# Substitutions in a minibinder against a pentapeptide repeat protein

The starting design was an 83-residue minibinder that sat with two helices and a loop against its target, a pentapeptide repeat-containing protein from Oscillatoriales. Nothing here was measured: every structure and every outcome was computed.

Target sequence: MNTGELLERYARGERDFSGLDLHQVNLAGAILWRANFADANLVKSNLKGTILIRADLSQVDLRGALLAKADLRLAKLSLADLRGADLSGADLRYTNLQGANLTGAFLHRADLTGADLSDTNLTDAVLTEAILSQVDLSKTIVQNVRLNPAIEAALEETTDYQTANFL

Starting binder: MIDPKILVKLHNYLEKLNKEQGLTDKSFKKHVKKFLKSQGVTASDVEANKDDVQDLVDNKGFFPGVKGVTSEDIVDELESDDD

Predicted complex (target, then binder):
């Protein structure tokens, strides 16, 4: 399914795009409120600035996807594969990221306020200038995470982590 | 059918109000009515699109003072002519 076909179906009221092969699809700037992409292949897709409020992205494959400045408020990303994804400046407030794999993801300036990061893997993730208000990291894997020094000090009290590029 | 752009704008408007003053069930319904009327959205539009409107009122922590508003409450509010 290409971009034009997907957006036409969405405009007609279709919300279920689950399990589809959408790798490298370009949905930049699209409004996809409540769209269901569960189990979809979105590898290396362009989702920059996409509005995905309340979207179901559970178990989605988003490896290497471009999600810079995407609006993911209240989205479900449980068990999603986000390895190497670019989430810089994304709005992830109150997102469900339970069990998601964010290894090597770029979350520079992302807003994670109230996100559920239980069982989430943040190994090698870049979280510089990220907002982590109301986030519980006690069950999150945070090895080699890049953070601002003040945030790293707070995490040392709640998590066990190491970084080779601690700056 | 309610244009998703309207729903996104409404969500952003309610977020701003909640940060400034907090929202209750009463004030939430009042502001939702006012906004939807300004966009030409009728009670019939909401009735036909209850799932989209119900998701708006399911706040998961965005609007902690809003506890019991349903899409039918919004329909009733839009049918009320007490402005």
């Amino acid at each position: 399914m290409n971009t034009g076909e997907l957006l036409e179906r969405y405009a007609r009221g279709e919300r279920d795009f689950s399990g589809l092969d959408l790798h490298q699809v370009n949905l930049a700037g699209a409004i996809l409120w409540r769209a269901n992409f569960a189990d979809a292949n979105l590898v290396k897709s362009n989702l920059k600035g996409t509005i995905l409020i309340r979207a179901d992205l559970s178990q989605v494959d988003l490896r290497g996807a471009l999600l810079a400045k995407a609006d993911l408020r209240l989205a479900k990303l449980s068990l999603a594969d986000l390895r190497g994804a670019d989430l810089s400046g994304a709005d992830l407030r109150y997102t469900n990221l339970q069990g998601a794999n964010l290894t090597g993801a770029f979350l520079h300036r992302a807003d994670l306020t109230g996100a559920d990061l239980s069982d989430t893997n943040l190994t090698d993730a870049v979280l510089t200038e990220a907002i982590l208000s109301q986030v519980d990291l006690s069950k999150t894997i945070v090895q080699n995470v890049r953070l601002n020094p003040a945030i790293e000090a707070a995490l040392e009290e709640t998590t066990d982590y190491q970084t080779a590029n601690f700056l | 059918m309610i244009d998703p752009k309207i729903l996104v704008k409404l969500h952003n408007y309610l977020e701003k109000l909640n940060k400034e003053q907090g929202l209750t069930d009463k004030s939430f319904k009042k502001h939702v009515k006012k906004f939807l009327k300004s966009q030409g959205v009728t009670a019939s539009d909401v009735e036909a699109n209850k799932d989209d409107v119900q998701d708006l009122v399911d706040n998961k922590g965005f609007f902690p003072g809003v506890k019991g508003v349903t899409s039918e409450d919004i329909v009733d509010e839009l049918e009320s002519d007490d402005d």

Along the binder's helix 1, Pro4 rested on target Tyr10, Lys5 on Ile31, Leu7 on Trp33, and Val8 on Trp33 and Ile53. Further along, binder Asn12 hydrogen-bonded to target Arg73, Glu15 formed salt bridges with Arg73 and Arg93, and Lys19 lay near the like charge of Arg93.

In helix 4, binder Asp52 and Asp55 paired with target Arg34, while Asp55 and the loop residue Asp58 made backbone hydrogen bonds with target Arg54. In the same loop, binder Lys60 leaned on target Leu74, and Phe62 lay against Arg73, Leu74, Arg93 and Tyr94.

Each mutant was built on the best design so far, the incumbent, and compared with it.

## Helix 1 opposite the arginines

Against the target, the Asn12Glu mutant was predicted to perform worse than the incumbent. Binder Asn12 had hydrogen-bonded to target Arg73, and an acid might seem a natural partner for that arginine, but the mutant could not be placed reliably on the target. The extra length or the charge may have suited the site poorly. Asn12 stayed.

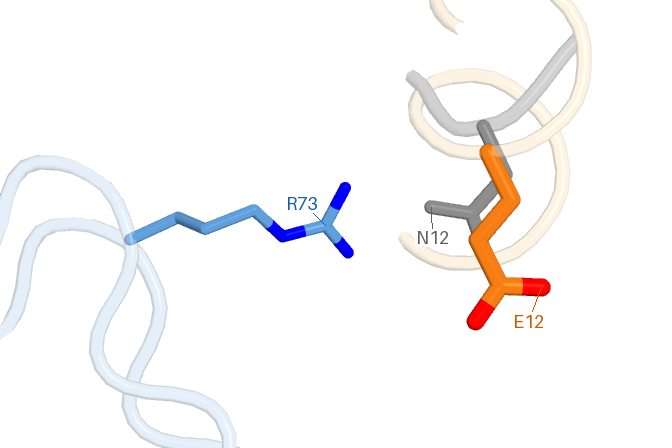
Asn12Glu beside target Arg73, with the old side chain in gray, the new one in orange and target residues in blue. These views use one predicted model apiece and draw its polar contacts as dashes; the text follows the consensus of the predictions, so the two can differ.

When Asn12Leu was applied, binding was predicted to weaken sharply. Again no dependable binding arrangement emerged. Leucine is close to asparagine in size, but its side chain cannot hydrogen-bond to target Arg73. Together, the two mutants suggested that this position favored a short, neutral, polar group, and the starting design remained the incumbent.

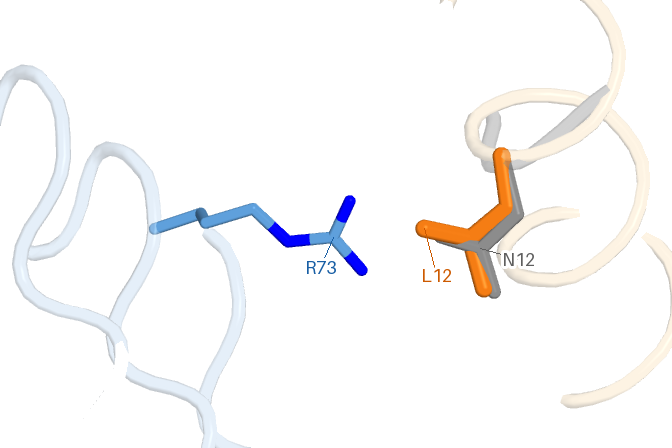
Asn12Leu near target Arg73, with the mutant laid onto the earlier design's pose.

Carrying Glu15Asp, the binder was expected to attach much more firmly. Asp15 kept the salt bridges to target Arg73 and Arg93 with a side chain one methylene shorter. Elsewhere, binder Met1 reached target Gly13 and binder His11 met Trp33, while Val8 lost touch with Ile53. The shorter acid may have let the helix settle differently, or had less flexibility to give up on binding. This mutant became the incumbent.

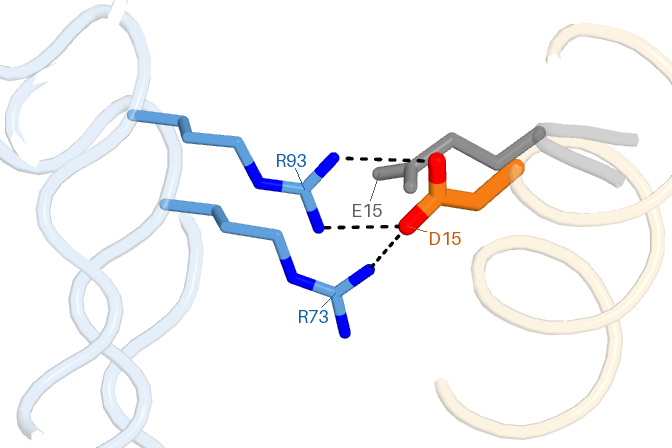
Glu15Asp with target Arg73 and Arg93.

## Position 62 in the binder's loop

Phe62Ile, set against the incumbent, came out far weaker in predicted binding. Binder Ile62 still touched target Leu74 and Tyr94 but no longer reached Arg73 or Arg93. An aromatic face can lie against an arginine's flat, charged tip, which a branched aliphatic group does poorly, so hydrophobicity alone was apparently not enough. Phe62 was retained.

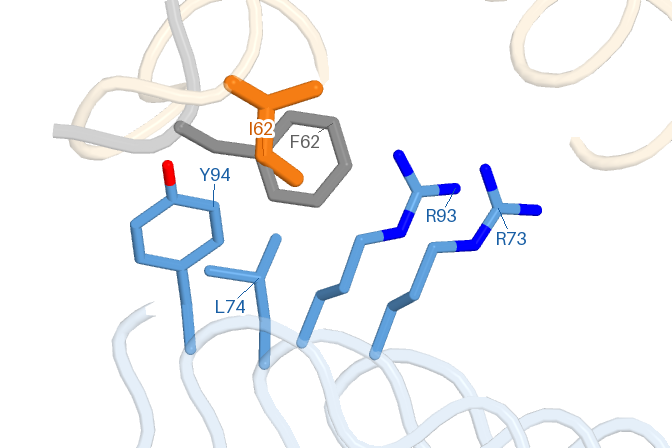
Phe62Ile among target Arg73, Leu74, Arg93 and Tyr94.

With Phe62Ser introduced, what the prediction showed was much looser binding. Where the binder's ring had spanned target Arg73, Leu74, Arg93 and Tyr94, serine offered little surface, and the complex could not be modelled with any certainty. The ring seemed to anchor this loop, and the mutant was dropped.

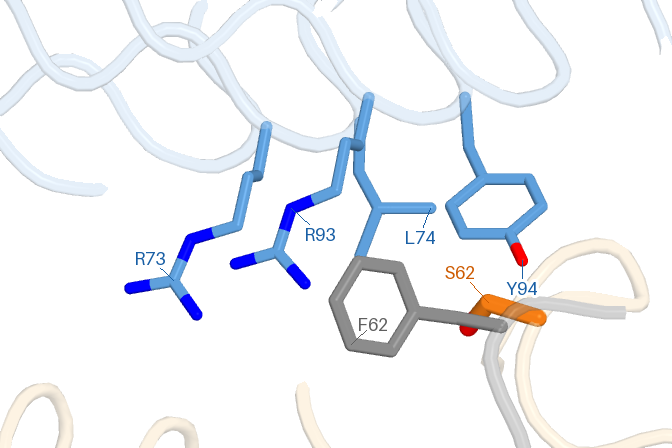
Phe62Ser with target Arg73, Leu74, Arg93 and Tyr94.

## The N-terminal end of helix 1

The computed result for Pro4Glu was weaker binding to the target. Binder Glu4 touched target Tyr10 as the proline had, but the contact between binder Met1 and target Gly13 disappeared. A long, charged side chain may have fitted poorly against the tyrosine and disturbed the start of the chain. The substitution was not kept.

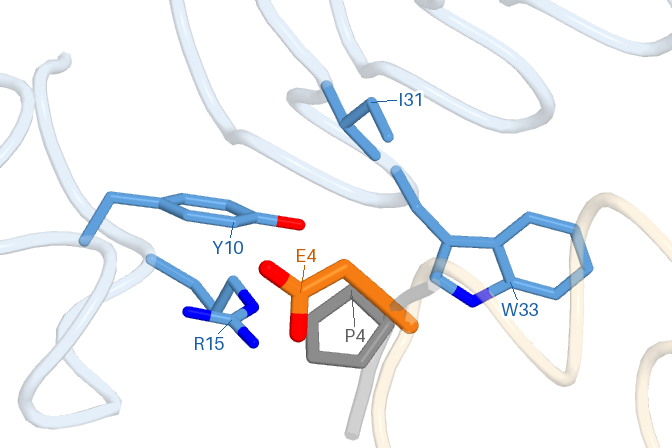
Pro4Glu near target Tyr10, Arg15, Ile31 and Trp33.

Against the target, the Lys5Glu mutant was predicted to perform about on a par with the incumbent. Both side chains rested on target Ile31, so the contact probably relied on their carbon stems and cared little about the charge at the tip. With no clear gain, the binder kept Lys5.

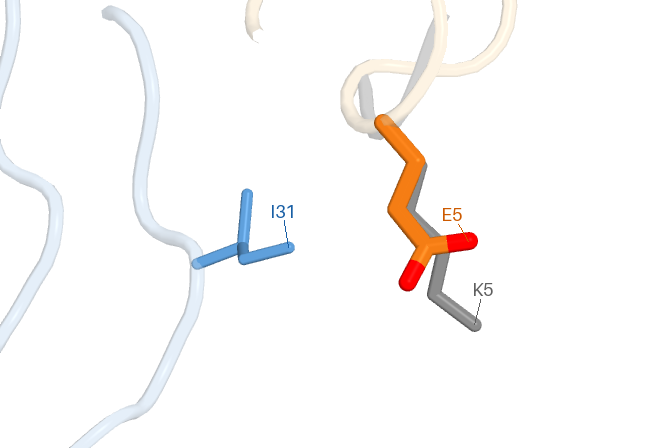
Lys5Glu beside target Ile31.

## Around target Leu74 and Arg54

When His11Tyr + Phe62Tyr was applied, binding was predicted to weaken. Binder His11 had touched target Trp33 and Arg73, whereas Tyr11 touched Trp33, Ile53 and Leu74. Binder Tyr62 added hydrogen bonds to target Arg73 and Arg93 and stayed against Tyr94, but gave up Leu74. Binder Val8 also lost Trp33.

The new hydrogen bonds may not have repaid the disturbed packing, although neither substitution was tried alone and the loss could not be assigned to either. Both were discarded.

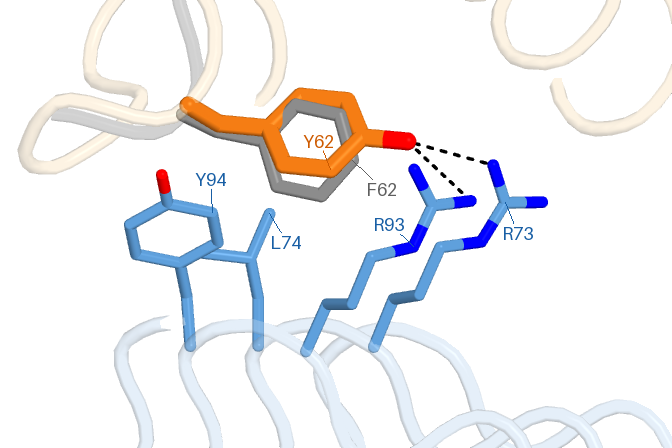
The Phe62Tyr substitution with target Arg73, Leu74, Arg93 and Tyr94.

Carrying Asn59Lys, the binder was expected to attach less firmly. The old and new side chains both only grazed target Arg54 and Leu74, so the contacts did not explain the drop. Repulsion between the added positive charge and Arg54 was one possibility. Asn59 stayed.

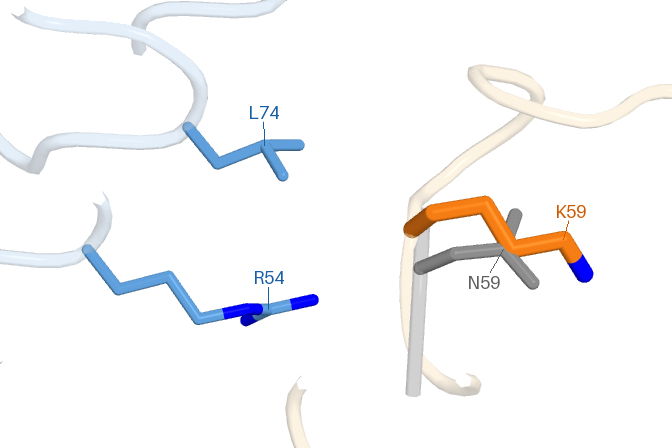
Asn59Lys near target Arg54 and Leu74.

Compared with the incumbent, Asp58Pro + Asn59Ala was weaker in predicted binding. Binder Pro58 lost the backbone hydrogen bond to target Arg54 and merely brushed that residue, while Ala59 remained as marginal to Arg54 and Leu74 as the asparagine had been. New backbone hydrogen bonds ran from binder Val57 to target Arg54 and from binder Gly61 to target Tyr94.

Proline restricts the backbone and has no amide hydrogen, so it may have reshaped the loop. However, both weaker mutants in this stretch lacked Asn59, which could itself have supported the loop's shape. The pair was set aside.

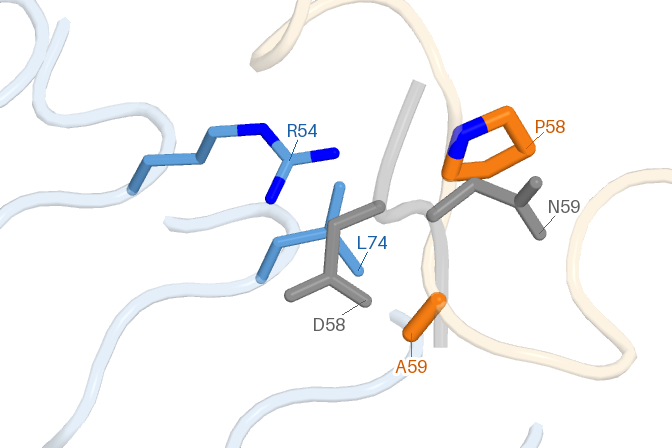
Asp58Pro + Asn59Ala with target Arg54 and Leu74.

## The nonpolar face and the neighboring loop

With Pro4Ala + Leu7Met introduced, what the prediction showed was tighter binding. Binder Ala4 kept the contact with target Tyr10, Met7 kept the one with Trp33, and binder Asp52 now touched Trp33 too. Alanine is small and nonpolar, unlike the glutamate tried earlier, and flexible methionine can mold itself to an indole ring. Either could have helped, since they were tested only together. The double mutant became the incumbent, with Asp15 still in place.

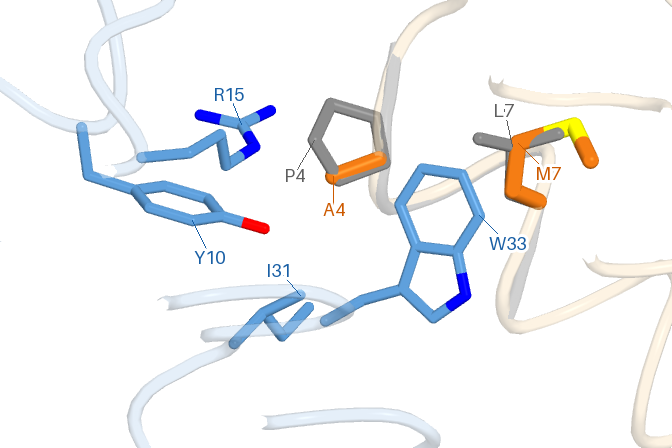
Pro4Ala + Leu7Met near target Tyr10, Arg15, Ile31 and Trp33.

The computed result for Phe62Asp was far weaker binding. The binder's ring had lain against target Arg73 and Arg93, which might have welcomed an acid, yet no trustworthy placement was found. As with isoleucine and serine, the likely problem was the missing aromatic surface, and charge did not replace it. The incumbent stood.

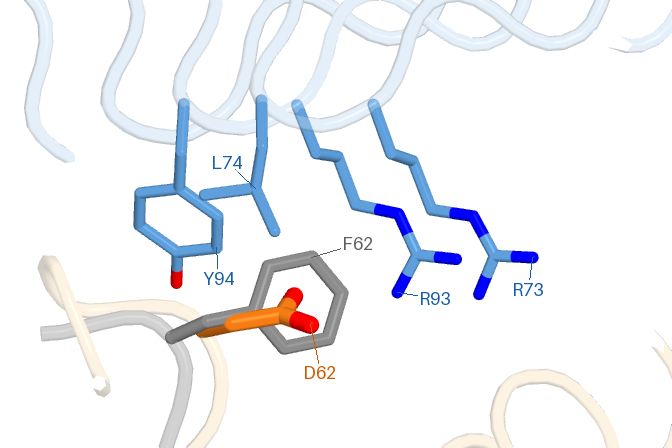
Phe62Asp among target Arg73, Leu74, Arg93 and Tyr94.

Against the target, the His11Phe mutant was predicted to perform better than the incumbent. In that incumbent, binder His11 touched target Trp33 and Ile53, whereas Phe11 lay against Ile53, Arg73 and Leu74. Contacts of binder Met1 with target Arg15 and of binder Asp52 with target Trp33 were lost.

A nonpolar ring plausibly suited the two aliphatic residues and the arginine's stem better than histidine did. Tyrosine had also reached Ile53 and Leu74, but it came with a second substitution and in an earlier background, so the two rings could not be compared directly. Phe11 was carried forward.

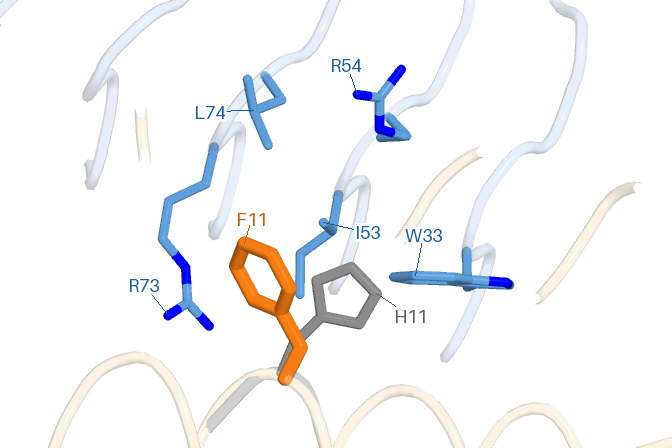
His11Phe with target Trp33, Ile53, Arg54, Arg73 and Leu74.

## The periphery and the loop

When Thr42Ser was applied, binding was predicted to persist essentially unchanged. Neither side chain in this binder loop made lasting contact with the target, so removing a methyl group probably mattered little. Binder Met1 regained target Arg15 without any evident benefit, and Thr42 was kept.

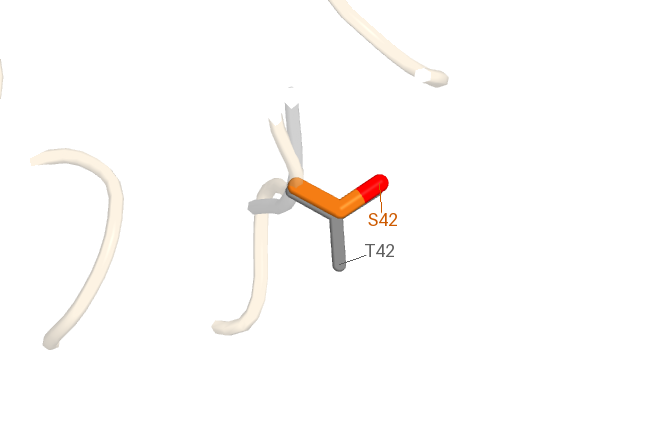
Thr42Ser, with no target residue close enough to be drawn.

Carrying Glu77Ala, the binder was expected to attach with about equal firmness. This position in binder helix 5 had no persistent target partner before or after. Binder Met1 again picked up target Arg15, suggesting a contact that came and went with little consequence. The incumbent was unchanged.

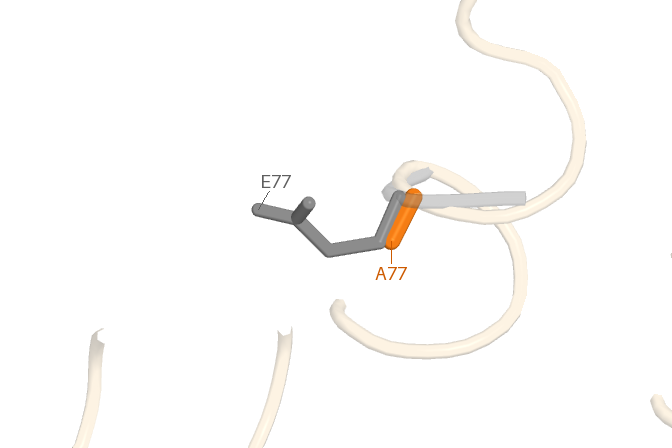
Glu77Ala, with no target residue near enough to show.

Phe62Ser, now set against the incumbent carrying Ala4, Met7, Phe11 and Asp15, was far weaker in predicted binding. This time the complex could be modelled, but binder Ser62 touched only target Tyr94, having lost Arg73, Leu74 and Arg93. Binder Val8 also lost target Ile53. The changes in helix 1 had evidently not made the ring dispensable, and Phe62 stayed.

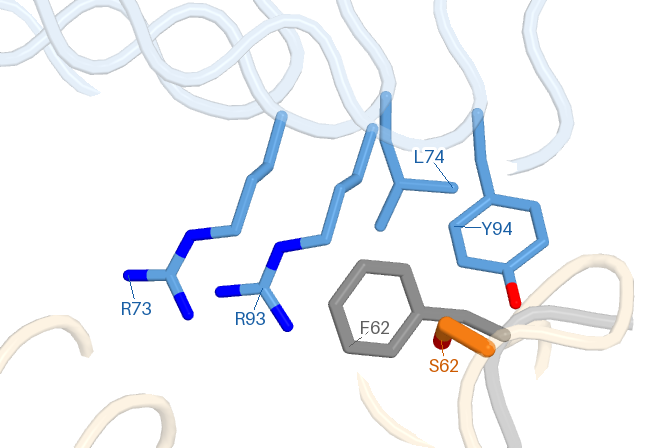
Phe62Ser beside target Arg73, Leu74, Arg93 and Tyr94.

## The complex as a whole

The best design overall was Pro4Ala + Leu7Met + His11Phe + Glu15Asp, with every substitution in helix 1. It was predicted to bind far better than the starting design, and its interface was modelled with confidence.

Final binder: MIDAKIMVKLFNYLDKLNKEQGLTDKSFKKHVKKFLKSQGVTASDVEANKDDVQDLVDNKGFFPGVKGVTSEDIVDELESDDD

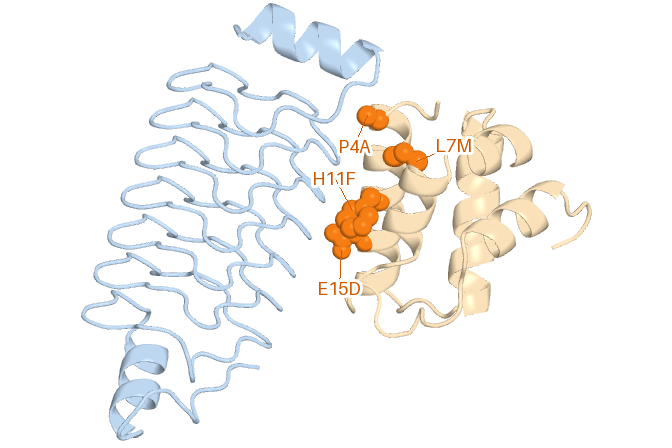
The whole final complex, with the target in pale blue, the binder in pale orange and the side chains that differ from the start as orange spheres.

## What this target wants from a binder

The predictions favored a mostly nonpolar helix face over target Tyr10, Trp33, Ile51, Ile53 and Leu74. On the binder, that meant Ala4 and Met7 as a pair, Val8, and a phenylalanine at position 11. Opposite the arginines, they favored a neutral amide at binder position 12 for target Arg73, a short acid at 15 for Arg73 and Arg93, and a phenylalanine at 62 spanning both arginines, Leu74 and Tyr94.

Binder Asp52 and Asp55 supplied salt bridges to target Arg34, and Asp55 and Asp58 made backbone hydrogen bonds with Arg54. These persisted in the final model, though their individual worth was not tested. Binder positions 5, 42 and 77 tolerated the substitutions tried.

The predictions argued against replacing the binder's Phe62 with a nonaromatic residue, putting glutamate or leucine at 12, placing glutamate at 4, or altering Asp58 and Asn59 in the ways tried. A nearby arginine was not sufficient reason to add an acid: the modelled interface favored one at binder position 15, but preferred an amide at 12 and an aromatic ring at 62.